# Reading a minibinder interface on an ACT domain-containing protein

The target is an ACT domain-containing protein from Bacteroidota, possibly a single domain of it. Its binding site combines β-strands, a helix and neighbouring loops.

Target sequence: MHIQQLSVFLEDRSGRLTGLTRILAEHDINITALNLAETTDYGIVRMVVGRPALAKEVLEKAGFSIGLTDVACVNIPDEPGSLYRVLKILTEENINVDYMYAFSNRDVALAVIRTADISGVTGILEKRGVKLLSQRDIYQL

Starting minibinder, 89 residues: SNKRKNGLLTPEEELLSLMDEDTITIILKEPVPQIPFKKLPGVTIKQDGNIIVMKMNYIDLAKALEMLGEITEKYGWNSLSFERRKFKR

A model of the two together, with the target as the first chain:
């Protein structure tokens, strides 16, 4: 089970980010996870939102360049060693991770994982007892 | 506010924009004393307070994650990112 991440391509890294978040807020689209990946030429803002199709539509109308990317979203239990256990599964199963971002706060901990074989990897993670979040789970957060 | 919200860009993530290598960045919950990192061939580790950046040219990701797992367990963590170099320069 995997979800869709937004990838927003920005040439002006700092000025456009504020506009992007403002537009999503105006349409009541919560950002569940966000990561910035940058090269020397431009930046990519990666976002997990509850309604990715709507977010893509409203942001494209505002002039942003948007891609949708299949990613796995992993719940990290609030238990000692949970992050390490997830990371260890990735390495034991020889999963080639293109990128990953994870965060933890008082209410939630999760990881977003991108790999080329997303369907195969999500199957492996589920077999190992890793809880994956669905698009519906993200919407309800 | 400069407070982190759902993974919004931090100063640490700006450092990743200079990558010619695979990079792991960890932000621990609290500033901690300098950690005596185990030396790993091909891996460079820098620590600035609660921020740890690990860079590696050719990955044994398993070994890097084993060490980082212990650190995150001991000190707590706010965020972790990993970026594999996508475009060779």
């Amino acid at each position: 089970m995997h979800i869709q991440q937004l990838s927003v391509f920005l040439e002006d890294r700092s000025g456009r980010l504020t506009g992007l978040t403002r537009i999503l807020a105006e349409h009541d689209i919560n950002i569940t996870a966000l990561n910035l990946a940058e090269t020397t030429d431009y930046g990519i803002v990666r976002m997990v939102v509850g309604r990715p199709a709507l977010a893509k539509e409203v942001l494209e109308k505002a002039g942003f360049s948007i891609g949708l990317t299949d990613v796995a979203c992993v719940n990290i239990p609030d238990e000692p060693g949970s992050l390490y256990r997830v990371l260890k599964i990735l390495t034991e199963e020889n999963i080639n991770v293109d990128y990953m971002y994870a965060f933890s706060n008082r209410d939630v901990a999760l990881a977003v994982i991108r790999t080329a074989d997303i369907s195969g990897v999500t199957g492996i993670l589920e077999k190992r007892g890793v809880k994956l979040l669905s698009q519906r789970d993200i919407y309800q957060l | 506010s400069n407070k982190r919200k759902n993974g919004l860009l931090t100063p640490e993530e700006e450092l990743l924009s200079l990558m010619d290598e695979d990079t792991i960045t960890i932000i621990l919950k609290e500033p901690v004393p300098q950690i005596p990192f185990k030396k790993l061939p091909g891996v460079t580790i820098k620590q600035d307070g609660n921020i740890i950046v690990m860079k590696m040219n050719y990955i044994d990701l398993a070994k890097a994650l084993e060490m980082l797992g212990e650190i995150t367990e001991k000190y707590g963590w706010n965020s972790l990112s990993f970026e594999r170099r996508k475009f060779k320069r």

All structures and binding effects here come from computation, not measurement.

At the start, the binder's helix 2 lies against target Pro80, Leu83, Leu87 and Thr91. Its strand 4 pairs with the target backbone from Asp98 to Ser104, and binder Glu83 forms a salt bridge with target Arg46. Binder Trp77 sits in the loop joining helix and strand. Each design mutates the current lead, initially the starting binder.

## 1. Lys86Phe

Lys86Phe leaves the predicted stability of the complex about unchanged. This loop lysine only grazes target Asp98, and phenylalanine finds no lasting partner, so little seems to be at stake.

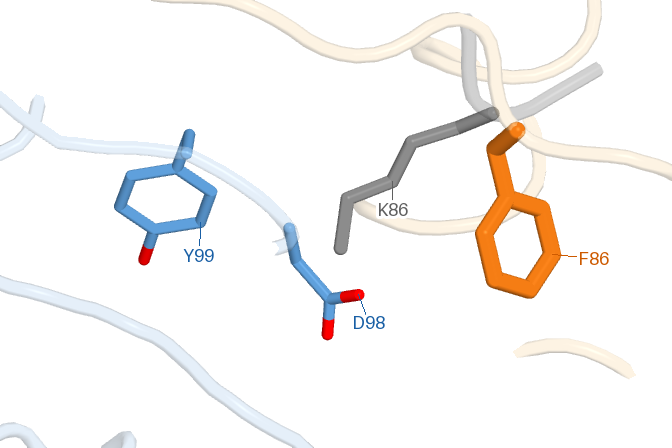
Lys86Phe near target Asp98 and Tyr99, with the old side chain gray, the new one orange and target residues blue. Here and below, any dashes link polar atoms that lie close in one sampled model; the text goes by what most predictions agree on, which may be fewer bonds.

## 2. Ala62Leu + Arg84Asn

The Ala62Leu + Arg84Asn variant is predicted to bind worse and is dropped. In helix 2, leucine loses alanine's contact with target Thr91. In strand 4, asparagine keeps arginine's contacts with target Val97 and Asp98 and adds a hydrogen bond to Asn96. The lost helix packing may be the cost, but neither mutation is tested alone.

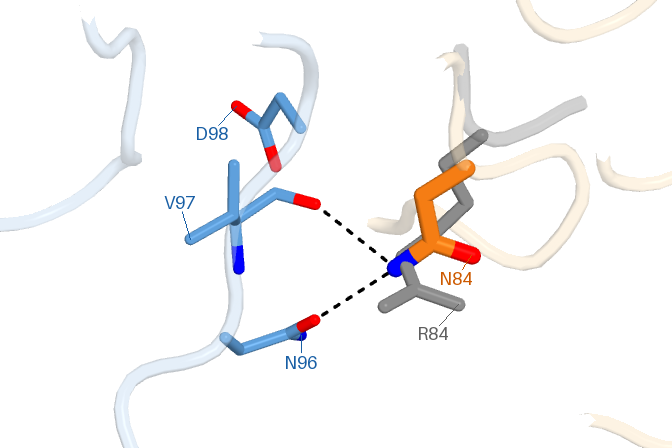
Arg84Asn with target Asn96, Val97 and Asp98.

## 3. Asn78Leu + Phe82Leu

If Asn78Leu + Phe82Leu is introduced, binding is expected to stay about the same. These strand 4 positions keep their backbone hydrogen bonds to target Ser104 and Met100, respectively, although the ring's contact with target Val97 disappears. Strand pairing uses main-chain atoms, which may explain the tolerance.

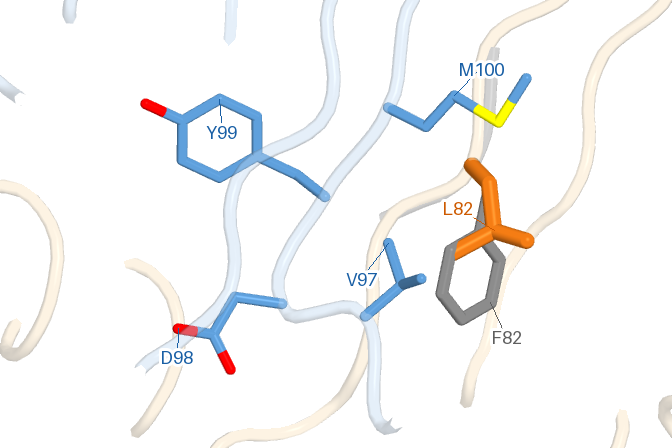
Phe82Leu beside target Val97 through Met100.

## 4. Glu83Ile

It would seem that Glu83Ile leaves predicted affinity far lower. Isoleucine cannot replace the strand 4 glutamate's salt bridge to target Arg46, and no reliable bound arrangement emerges. The charge pair probably helps anchor the strand.

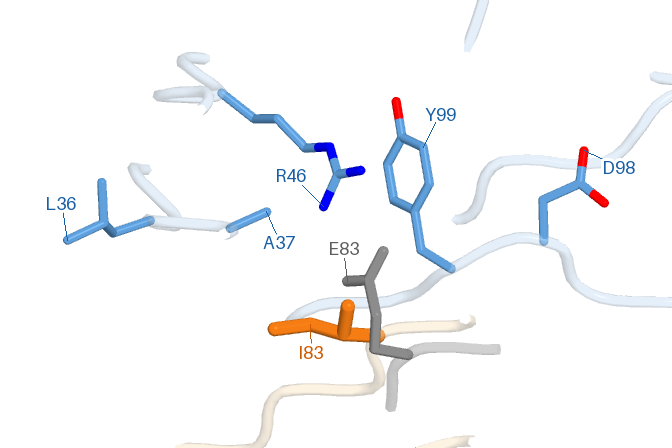
Glu83Ile with target Ala37, Arg46 and Tyr99.

## 5. Asn6Arg + Asn78Leu

Asn6Arg + Asn78Leu leaves modelled binding essentially unchanged. Binder loop position 6 has no persistent contact before or after, and position 78 keeps its backbone bond to target Ser104. The binder shifts, bringing its Leu18 against target Thr39 without evident benefit.

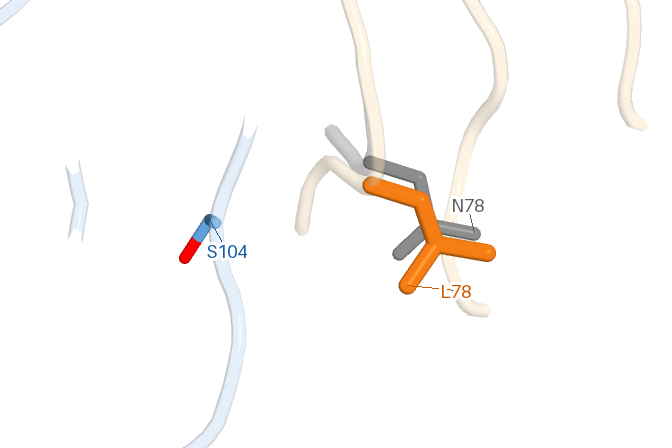
Asn78Leu beside target Ser104.

## 6. Ser81Val + Glu83Phe

Ser81Val + Glu83Phe greatly destabilizes the predicted complex, leaving the binder's placement uncertain. In strand 4, the serine only brushes target Asn35, Met100 and Tyr101, whereas the glutamate pairs with Arg46. Losing that salt bridge is the likely problem, as in design 4, though valine may contribute.

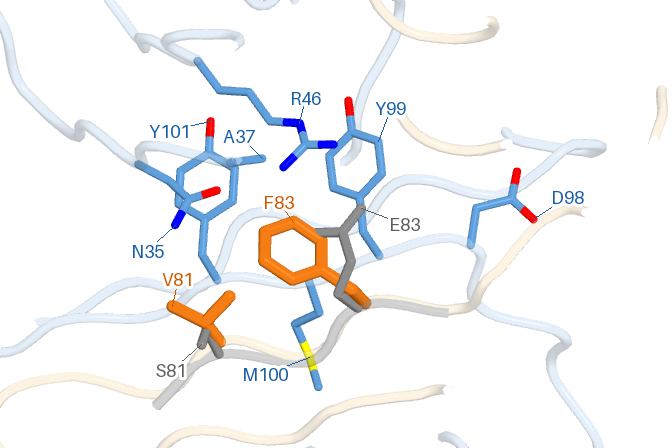
Ser81Val + Glu83Phe with target Asn35, Arg46, Met100 and Tyr101.

## 7. Trp77Lys + Arg89Ser

The Trp77Lys + Arg89Ser variant is dropped: computed binding is far worse, with no dependable pose. Binder Arg89, at the chain's end, has no stable contact to lose, but Trp77 nestles among target Ile76, Leu83, Ala102, Phe103 and Ser104. A flexible, charged lysine is presumably a poor match for this largely nonpolar pocket.

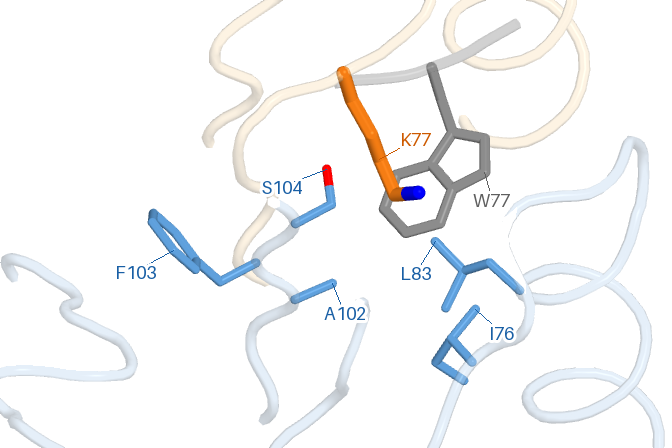
Trp77Lys among target Ile76, Leu83 and Ala102 through Ser104.

## 8. Glu70Gln + Phe82Leu

If Glu70Gln + Phe82Leu is introduced, predicted binding improves greatly, and this design becomes the current lead. In helix 2, neutral glutamine rests against target Tyr84, where glutamate had no lasting contact. Binder Leu82 keeps the backbone bond to target Met100 but gives up the packing against Val97.

The binder also shifts. Its Glu12, Leu16 and Leu61 now meet target Phe9, Ile44 and Asn96, respectively, while its Ala62 leaves target Thr91 and its Glu73 loses a hydrogen bond to target Gly81. Design 3 includes Phe82Leu without a gain, which points toward the glutamine or the combination, but neither mutation is isolated.

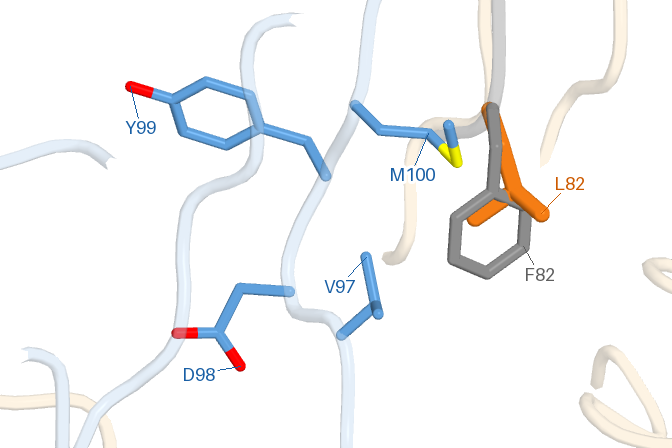
Phe82Leu with target Val97, Asp98, Tyr99 and Met100.

## 9. Glu12Ser + Trp77Pro

Glu12Ser + Trp77Pro appears to leave computed affinity far lower, and the binder cannot be placed reliably. In the current lead, helix 1's Glu12 hydrogen-bonds to target Ser7 and Thr69, touches Phe9 and Ile44, and forms a salt bridge with Arg46. Serine lacks that reach and charge, while proline removes the large ring from the tryptophan pocket. Either loss could matter.

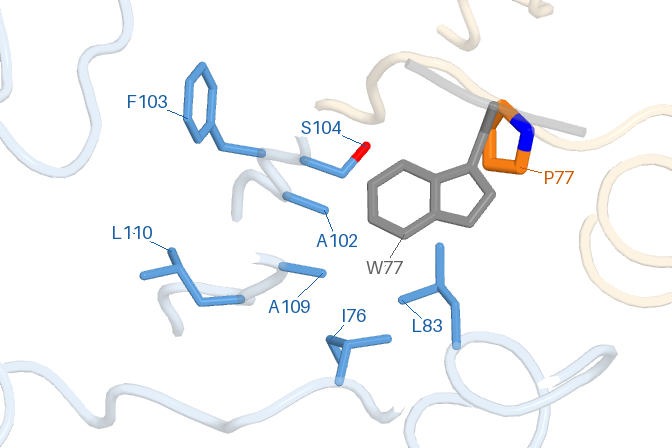
Trp77Pro with target Ile76, Leu83, Phe103 and Ala109.

## 10. Trp77Pro

Trp77Pro alone sharply weakens predicted binding. Tryptophan's broad packing, which in the current lead extends to target Ala109, shrinks to glancing contact with Leu83 and Ser104. Elsewhere, binder Glu66 loses its hydrogen bond to target Tyr84, and new contacts with target Tyr99 and Asn105 do not compensate. The large loss therefore does not require Glu12Ser.

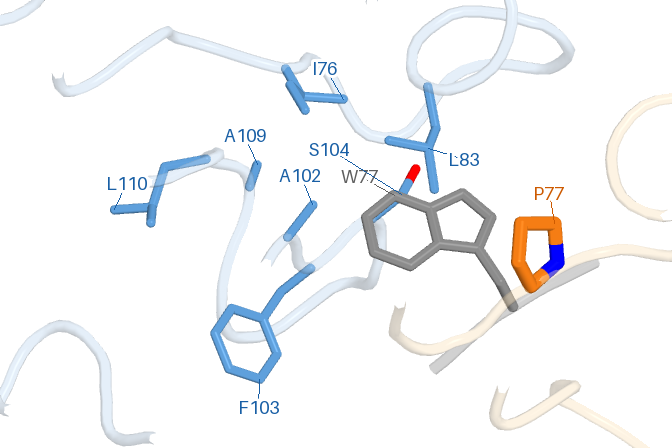
Trp77Pro with target Leu83, Ala102, Ser104 and Ala109.

## 11. Leu68Ala

The computed outcome of Leu68Ala is a complex about as stable as before. Either side chain at this helix 2 position only skims target Leu87. Packing gained elsewhere, against target Thr91 and Val97, may offset contacts lost by binder Glu12. The current lead stays.

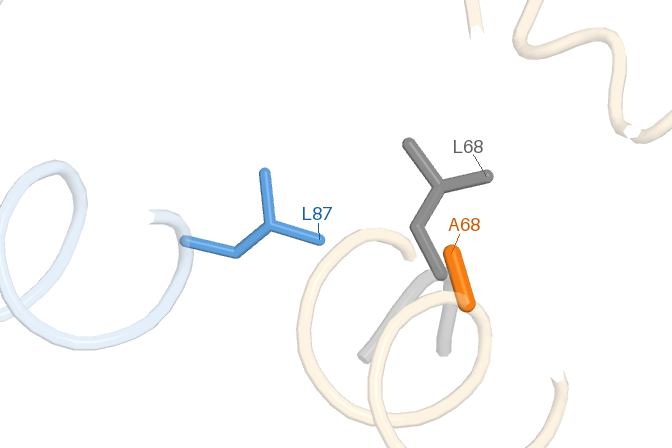
Leu68Ala beside target Leu87.

## 12. Asn2Asp

The Asn2Asp variant is predicted to bind worse and is set aside. Neither residue at this loop position engages the target steadily. Elsewhere, packing is gained at target Thr91 and lost at Ile44, Leu90 and Asn96, but no direct contact explains the result.

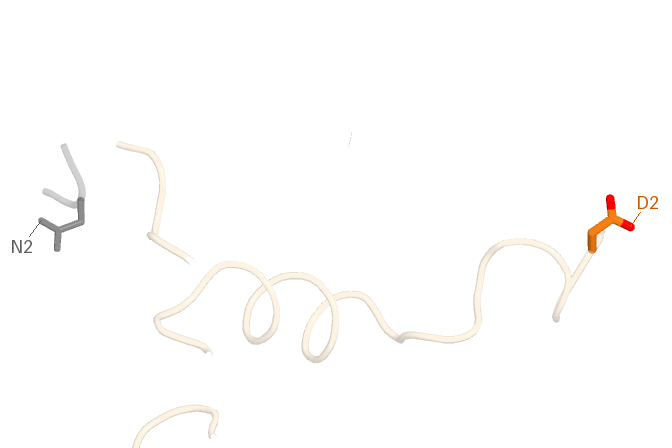
Asn2Asp, with the old binder overlaid on the new pose and no target residue close enough to draw.

## 13. Asp22Val

If Asp22Val is introduced, binding is expected to improve, and this design becomes the current lead. Position 22, in the binder's strand 1, has no lasting target contact in either form, so the effect seems indirect. Valine generally suits strands better than aspartate and may steady the fold. Binder Tyr58 gains hydrogen bonds to the backbone of target Ile95 and Val97, and binder Ala62 regains target Thr91, while binder Glu12 loses contacts.

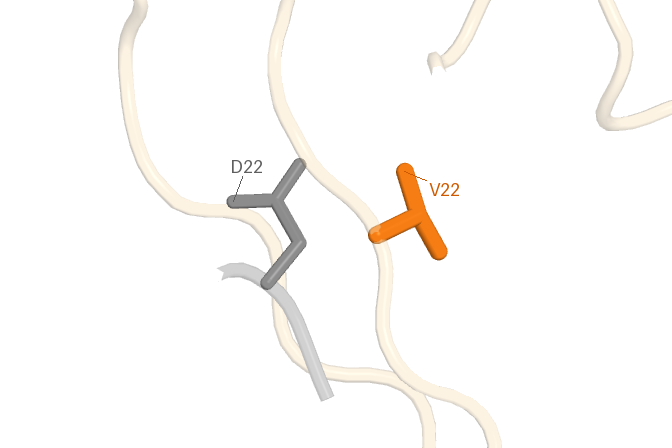
Asp22Val, with no target residue near enough to show.

## 14. Ala62Leu + Leu82Val

It would seem that Ala62Leu + Leu82Val leaves modelled affinity far lower. Locally, little is lost: leucine still touches target Thr91, and valine keeps the backbone bond to target Met100 while adding packing there. However, binder Leu65, Glu66 and Leu68 lose interactions with target Thr91, Tyr84 and Leu87, respectively. Extra bulk at position 62 may unseat helix 2, consistent with design 2, though both designs carry a second mutation.

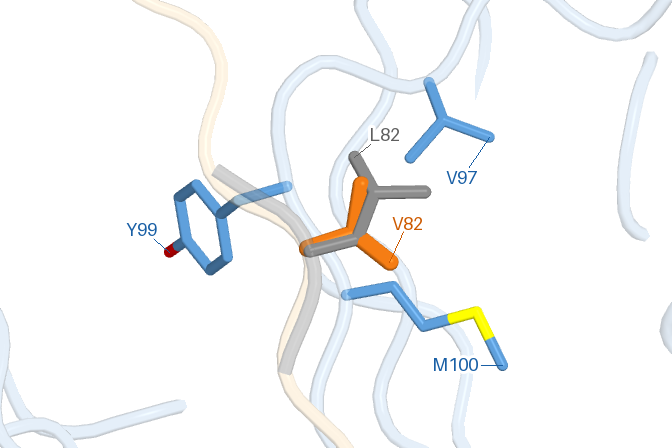
Leu82Val with target Val97, Tyr99 and Met100.

## 15. Glu66Met + Asn78Ser

Glu66Met + Asn78Ser leaves predicted binding about where it was and is not carried forward. In helix 2, methionine gives up glutamate's hydrogen bond to target Tyr84 but extends the packing from that ring to Leu87, Lys88 and Thr91. Serine preserves the backbone bond to target Ser104. Polar and nonpolar interactions may be trading roughly evenly.

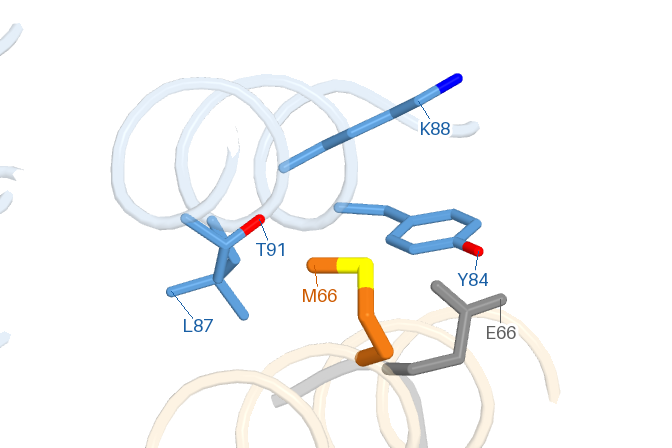
Glu66Met with target Tyr84, Leu87, Lys88 and Thr91.

## 16. Trp77Pro + Leu82Pro

Trp77Pro + Leu82Pro severely destabilizes the modelled complex, and no convincing pose remains. The tryptophan's packing is again removed. Proline also lacks an amide hydrogen and fits strands poorly, so at binder position 82 it probably disrupts pairing with target Met100.

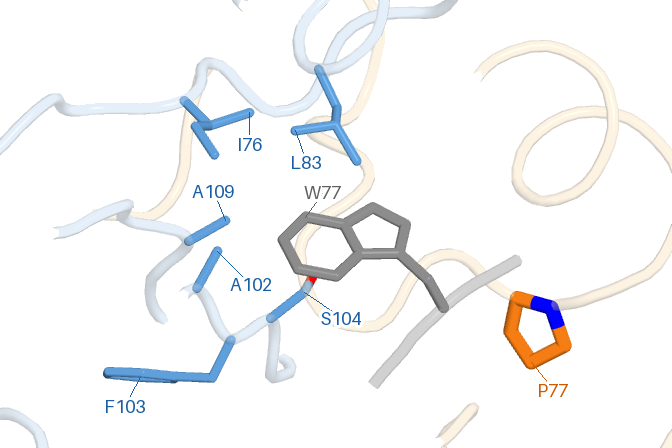
Trp77Pro, overlaid on the earlier design's pose, with target Ile76, Leu83 and Phe103.

## 17. Gly69Ala + Asn78Leu

The Gly69Ala + Asn78Leu variant is dropped, with worse predicted binding. In helix 2, glycine lightly touches target Tyr84 and Leu87, whereas alanine sits against Tyr84. Binder position 78 keeps its bond to target Ser104, but binder Leu80 moves its packing from target Leu83 and Ala102 to Met100. Since Asn78Leu is tolerated in designs 3 and 5, crowding by the added methyl group is a plausible, unproven cause.

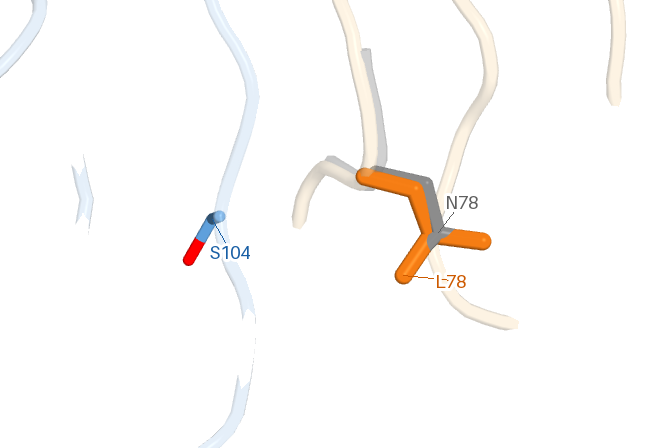
Asn78Leu next to target Ser104.

## What this target wants from a binder

The best overall is design 13, carrying Asp22Val + Glu70Gln + Phe82Leu. It is predicted to bind far better than the start, with a confidently modelled interface.

Final sequence: SNKRKNGLLTPEEELLSLMDEVTITIILKEPVPQIPFKKLPGVTIKQDGNIIVMKMNYIDLAKALEMLGQITEKYGWNSLSLERRKFKR

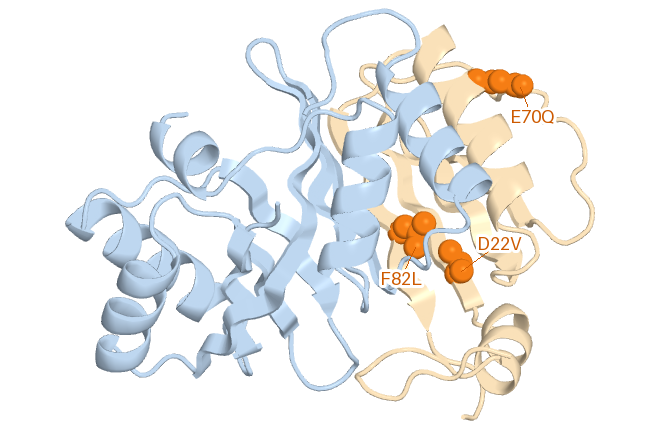
The final complex, with the target pale blue, the binder pale orange and side chains that differ from the start as orange spheres.

The predictions favor two side-chain anchors on the binder: a large aromatic, Trp77, in the pocket around target Ile76, Leu83 and Phe103, and an acidic Glu83 opposite target Arg46. They also favor an intact strand pairing through binder positions 78, 80 and 82. Position 78 accepts varied side chains, and position 82 accommodates phenylalanine or leucine.

Against the target helix, the favored binder keeps small residues at 62 and 69, while 66 tolerates glutamate or methionine and 68 leucine or alanine. Binder Gln70 is favored together with Leu82, although its contact with target Tyr84 does not persist in the final model. Away from the interface, the predictions prefer binder Val22 and Asn2 to aspartate.

They argue against replacing either anchor and, less certainly, against placing proline in the pairing strand or enlarging the small residues of helix 2.